# Designing a minibinder against an SgcJ/EcaC family oxidoreductase

The target is an SgcJ/EcaC family oxidoreductase from Pseudomonadota, possibly one domain of the full protein. Its site combines alanine-rich helices with neighboring loops and a strand, placing small nonpolar side chains among arginines and aspartates.

Target sequence: MSHDSDRVAAVARAWSAAATPWDADALAALYSTDALLFGGRAGHSVGVAEIGEYFRSYDGVIQSGSLDLFNQRIARIGETALLAQGFCTFAFVLAGGRDTRSVLRATWLLDWGDGRTLIRAHHFSPVPEAPPLGD

Starting 70-residue binder: LGGALRRAYEAGLREAESEAERRAIRARYELYVKQLPEVMRGMSRRDQEFMYELFVARLRRLIERLKAAR

All structures here come from modelling, and the effects on binding are computed from them rather than measured. Each round mutates the parent sequence, meaning the best binder so far. Residues belong to the binder unless identified as the target's.

## The helices and their connecting loop

Round 1, Q35->R + R41->T + L54->F, is predicted to weaken binding greatly. In the parent, Q35 and R41 make backbone hydrogen bonds with target T20 and R13, while L54 rests against target A26. The variant cannot be placed reliably, and no single mutation can be blamed.

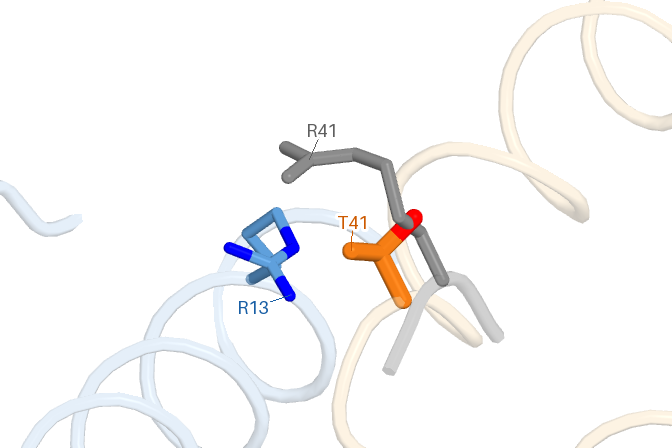
R41->T near target R13, with the old side chain gray, the new one orange and target residues blue. Each close-up shows one of several predicted models, with close polar atoms joined by dashes; only those that persist from model to model count as bonds in the text.

In round 2, R28->Q + R41->E + R61->E sharply reduces predicted binding. R28 originally lies against target P21, and R61 forms salt bridges with target D23 and D25. Glutamate at 61 could repel those aspartates, though the new arrangement is uncertain.

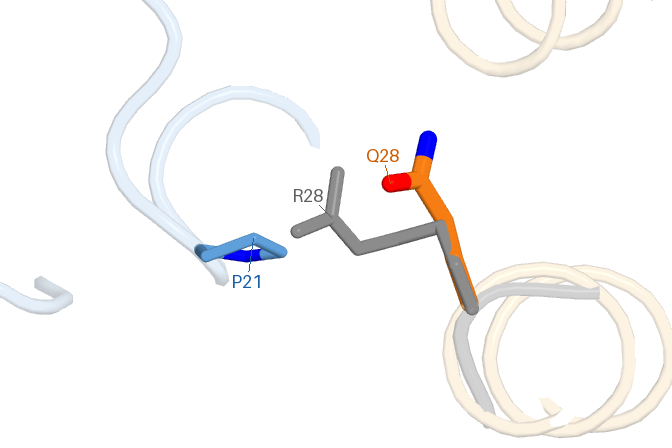
R28->Q beside target P21, overlaid on the parent's pose.

Round 3 makes D47->R alone, and predicted binding falls steeply. D47, in helix 3, packs against target T117 and hydrogen-bonds to its backbone and side chain. A long, positive arginine probably cannot reproduce this geometry, and no dependable complex emerges.

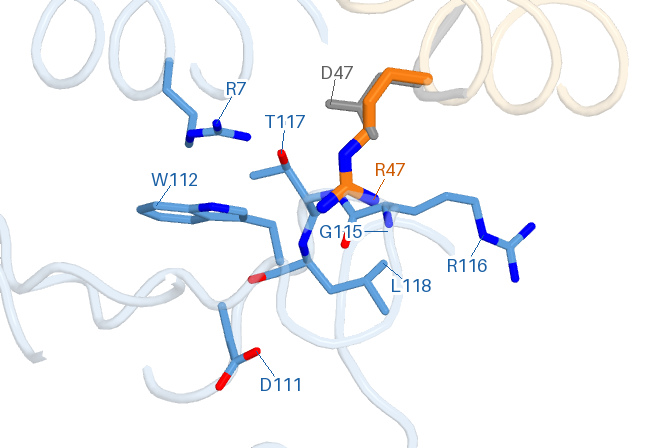
D47->R overlaid on the parent's pose, near target R7, R116, T117 and L118.

Round 4, E30->R + R46->E + M51->I, is predicted to strengthen binding greatly. Where R46 touches target G115, E46 also reaches target R116, plausibly replacing charge repulsion with attraction. M51 sits against target A14, whereas I51 only grazes target A14 and L30. Position 30 has no persistent contact in either form.

Elsewhere, V39 gains a backbone hydrogen bond to target R13, F50 meets target L118, and F55 meets target A17. The mutations' contributions cannot be separated, and all three enter the parent sequence.

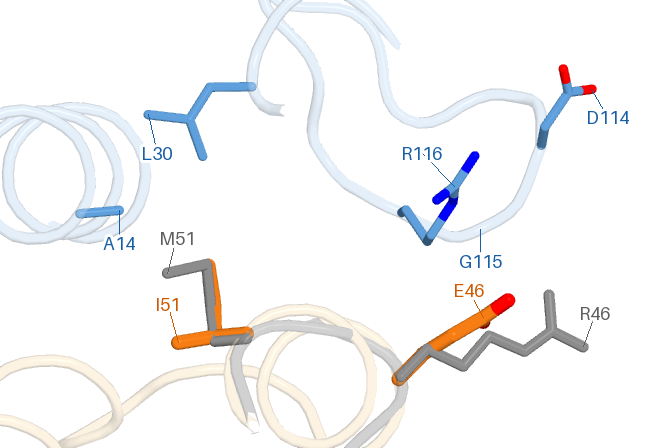
R46->E + M51->I with target A14, L30, G115 and R116.

## The contact face and its surroundings

With V39->F + E46->A + F50->Y in round 5, predicted binding is much reduced. The parent's V39 contacts target A14, E46 contacts target G115 and R116, and F50 contacts target A29, R116 and L118. Extra bulk, lost charge or the added hydroxyl could each interfere, but the variant's placement is unresolved.

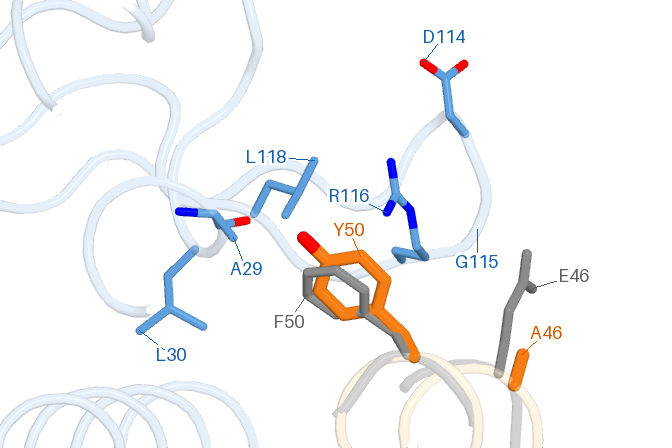
E46->A + F50->Y overlaid on the parent's pose, near target A29, G115, R116 and L118.

Round 6, A20->E, leaves predicted binding essentially unchanged. Neither side chain at this helix 2 position holds a contact with the target, which may explain the tolerance. The parent keeps alanine.

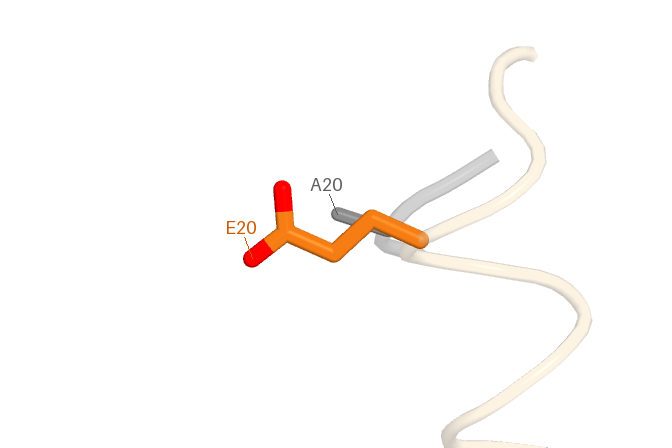
A20->E, with no target residue close enough to show.

In round 7, E38->Q is predicted to weaken binding substantially. Glutamine preserves the backbone hydrogen bond to target R13 but no longer packs against it. Since the side chains are similar in size, lost attraction between glutamate and arginine is a plausible cause.

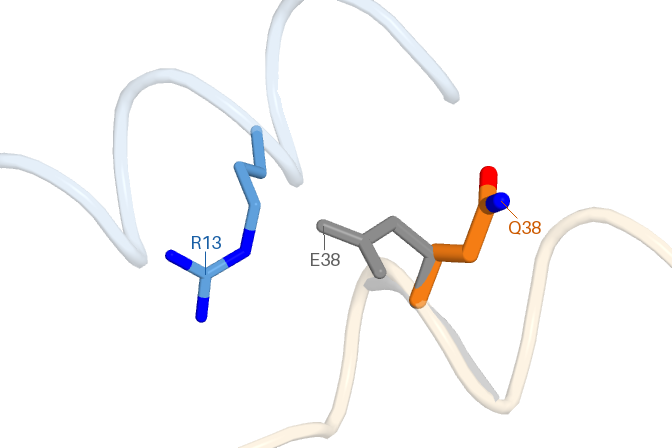
E38->Q beside target R13.

Round 8 combines D47->N + F50->L + F55->Y and greatly reduces predicted binding. It neutralizes the partner of target T117, removes the aromatic ring beside target L118, and adds a hydroxyl to the ring touching target A17. Without a reliable complex, the replacements' contacts are unknown.

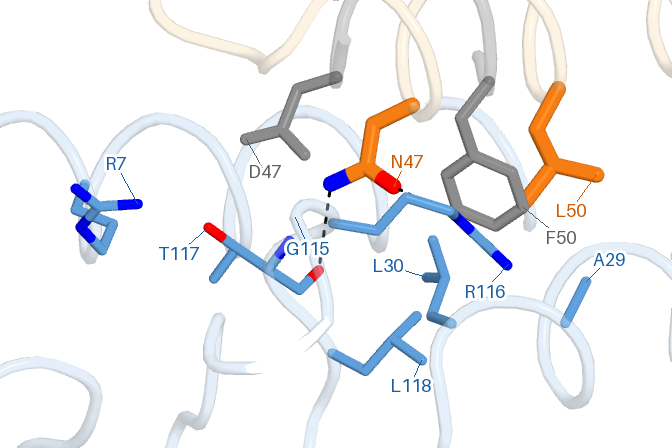
D47->N + F50->L with target A29, R116, T117 and L118.

For M43->L, in round 9, predicted binding drops sharply. M43 extends from the connecting loop onto target A10. Leucine is also hydrophobic, but its shorter, branched shape may not fit where flexible methionine does, and the variant finds no convincing orientation.

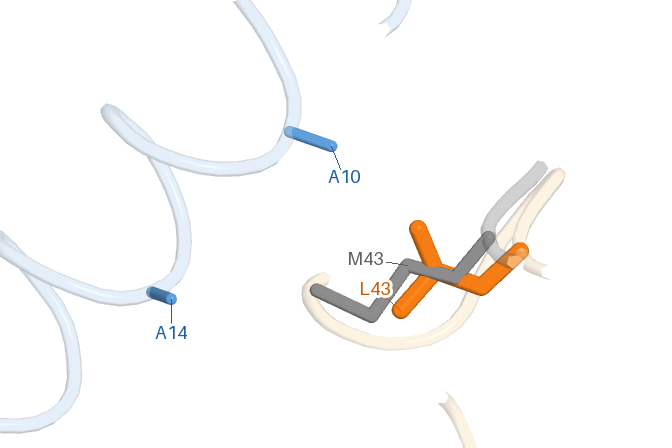
M43->L overlaid on the parent's pose, beside target A10 and A14.

## Hydrogen bonds and packing along the target's loops

Round 10, D47->T + F50->Q + R58->G, is predicted to weaken binding severely. R58 hydrogen-bonds to the backbone of target A17, A18 and P21 and forms a salt bridge with target D23. Glycine has no side chain to do this and tends to destabilize helices. However, the partners of target T117 and L118 change too, and the resulting complex is uncertain.

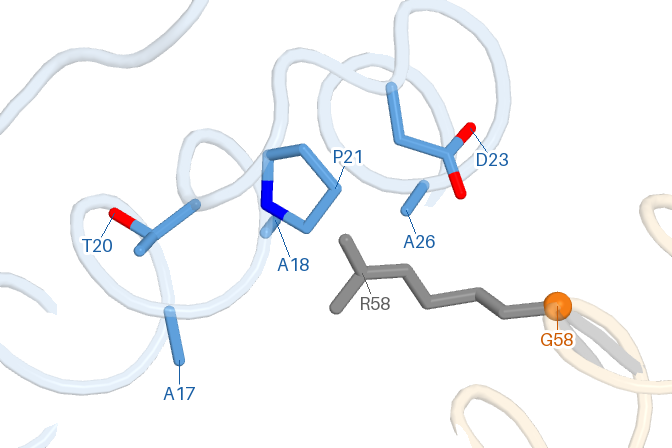
R58->G overlaid on the parent's pose, near target A17, A18, P21 and D23.

In round 11, Q35->K + E38->W + R41->K leaves predicted binding far weaker. Q35 touches target A17 and bonds to the backbone of target T20, while E38 and R41 engage target R13. No trustworthy placement results. Losing the charge at 38 may contribute, as round 7 suggests.

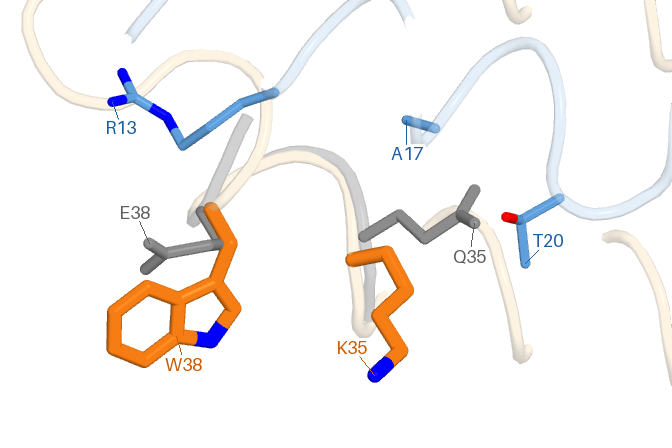
Q35->K + E38->W overlaid on the parent's pose, with target R13, A17 and T20.

Round 12 introduces E46->D + F50->Y + A57->R, and predicted binding is greatly reduced. Aspartate shortens the acidic side chain beside target R116, while A57 has no lasting contact to lose. Tyrosine recurs from round 5, suggesting that its hydroxyl may not suit the nonpolar patch at target A29 and L118, but neither round isolates it or yields a reliable structure.

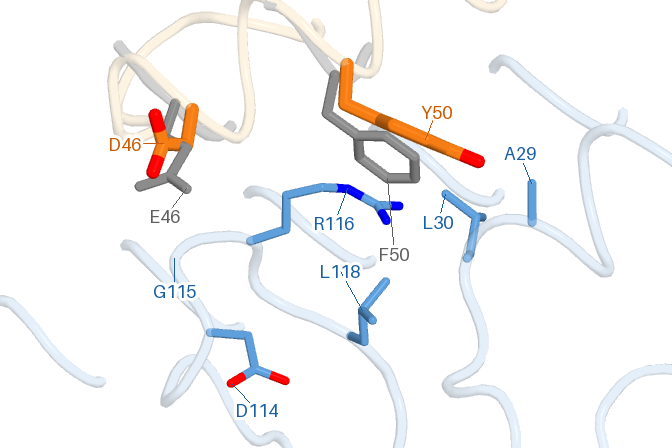
E46->D + F50->Y with target A29, G115, R116 and L118.

M43->L + F50->Q + R61->D, in round 13, is predicted to weaken binding sharply. The parent residues contact target A10, the patch around target L118, and target D23 and D25, respectively. The new contacts are undetermined, but round 9 shows that M43->L could suffice to explain the loss.

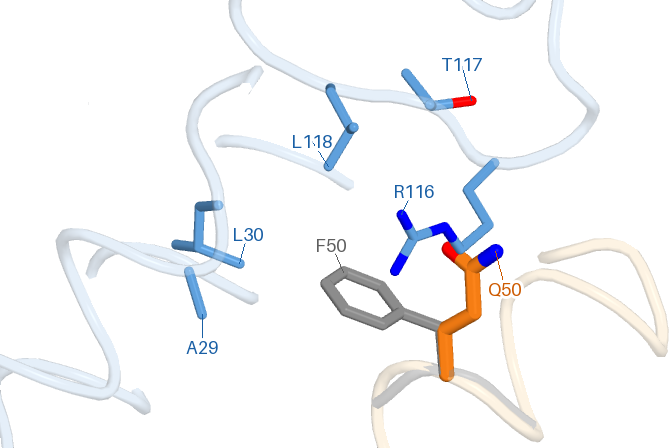
F50->Q overlaid on the parent's pose, near target A29, L30, R116 and L118.

## The C-terminal part of helix 3

Round 14, L62->F, is predicted to strengthen binding. Neither residue touches the target consistently, and F55 loses its contact with target A17, so the contacts do not explain the gain. F62 joins the parent sequence.

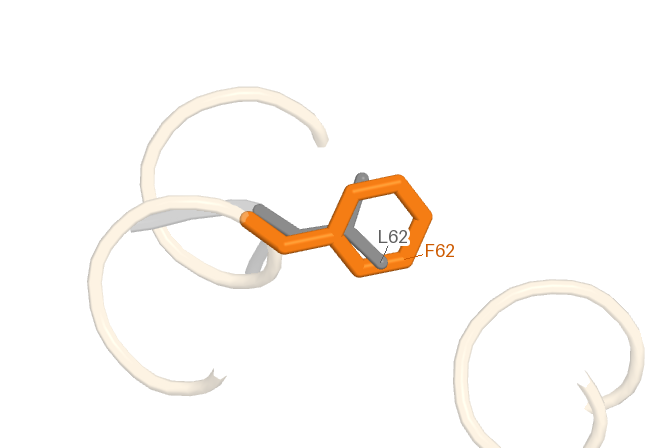
L62->F, with no target residue near enough to draw.

After R61->S in round 15, predicted binding is about the same. Serine gives up the salt bridges to target D23 and D25, and E38 stops packing against target R13. These contacts appear dispensable here, perhaps because water competes well for charged groups. The parent retains R61.

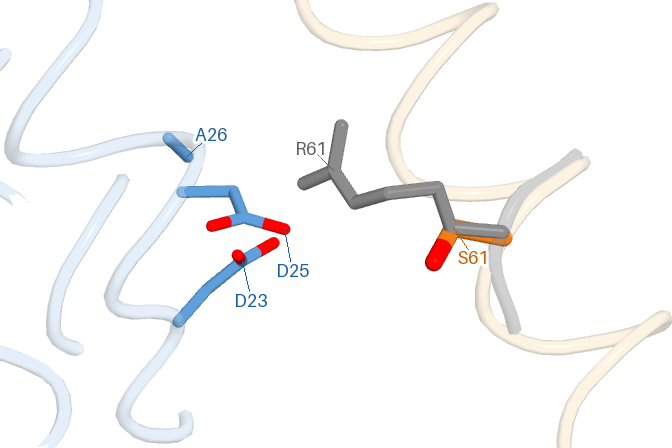
R61->S with target D23, D25 and A26.

Round 16, V39->D + M40->W + R58->I, greatly reduces predicted binding. It puts a charge where valine meets target A14, enlarges a residue that only brushes target R13, and removes the hydrogen-bonding group of R58. Any of these might explain why the variant has no well-defined placement.

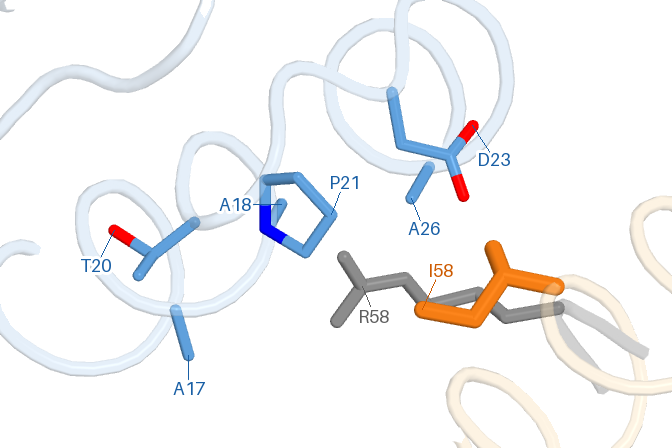
R58->I overlaid on the parent's pose, near target A17, A18, P21 and D23.

In round 17, K67->F leaves predicted binding effectively unchanged. Position 67 has no sustained target contact before or after, and E38 again loses its packing against target R13 without evident cost. The mutation is not carried forward.

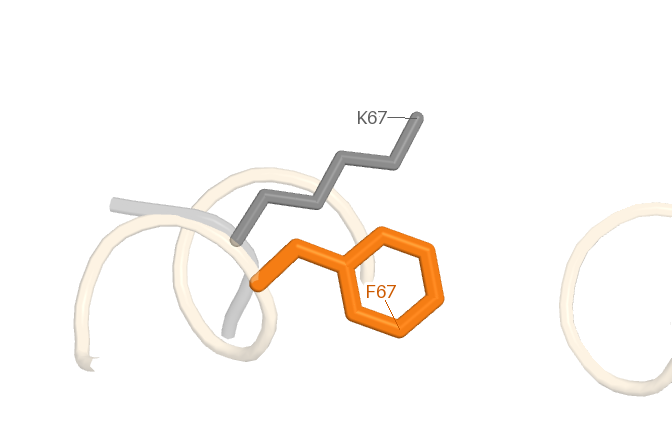
K67->F, with no target residue within drawing range.

## What the target asks of a binder

The best design comes from round 14 and carries E30->R + R46->E + M51->I + L62->F. Its predicted binding is greatly improved over the start, and its interface is modelled with confidence.

Final binder sequence: LGGALRRAYEAGLREAESEAERRAIRARYRLYVKQLPEVMRGMSREDQEFIYELFVARLRRFIERLKAAR

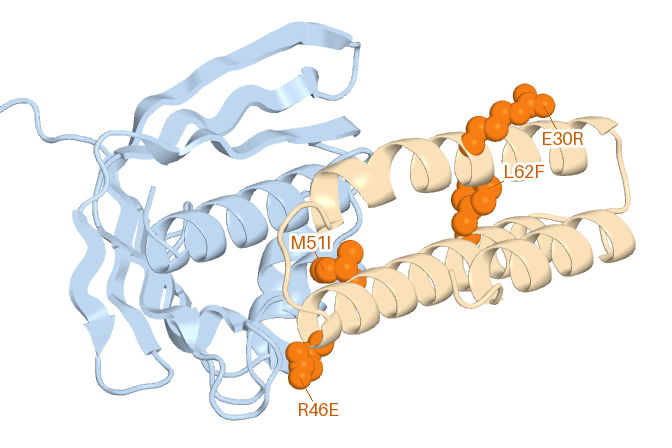
The whole final complex, with the target pale blue, the binder pale orange and side chains that differ from the start as orange spheres.

The predictions most directly favor aspartate at 47 to hydrogen-bond with target T117, glutamate at 38 beside target R13, and methionine at 43 against target A10. The single mutations D47->R, E38->Q and M43->L each carry a large predicted cost, although the latter two look conservative.

Evidence from combined mutations is less specific. It favors phenylalanine at 50, which in the best design lies against target L30, R116 and L118, and arginine at 58 for the target's backbone and D23. It also supports compact, nonpolar valine at 39 against target A14, glutamine at 35 by target T20, and the set R30, E46 and I51. Phenylalanine at 62 improves predicted binding without a steady contact, while positions 20, 61 and 67 tolerate the single substitutions tried.

Overall, the predictions favor closely fitting nonpolar side chains on the target's alanines and leucines, acidic residues near its arginines, and hydrogen bonds to its backbone. They argue against removing those acidic groups, making position 39 or 50 more polar, or replacing R58 with a residue that cannot supply its hydrogen bonds.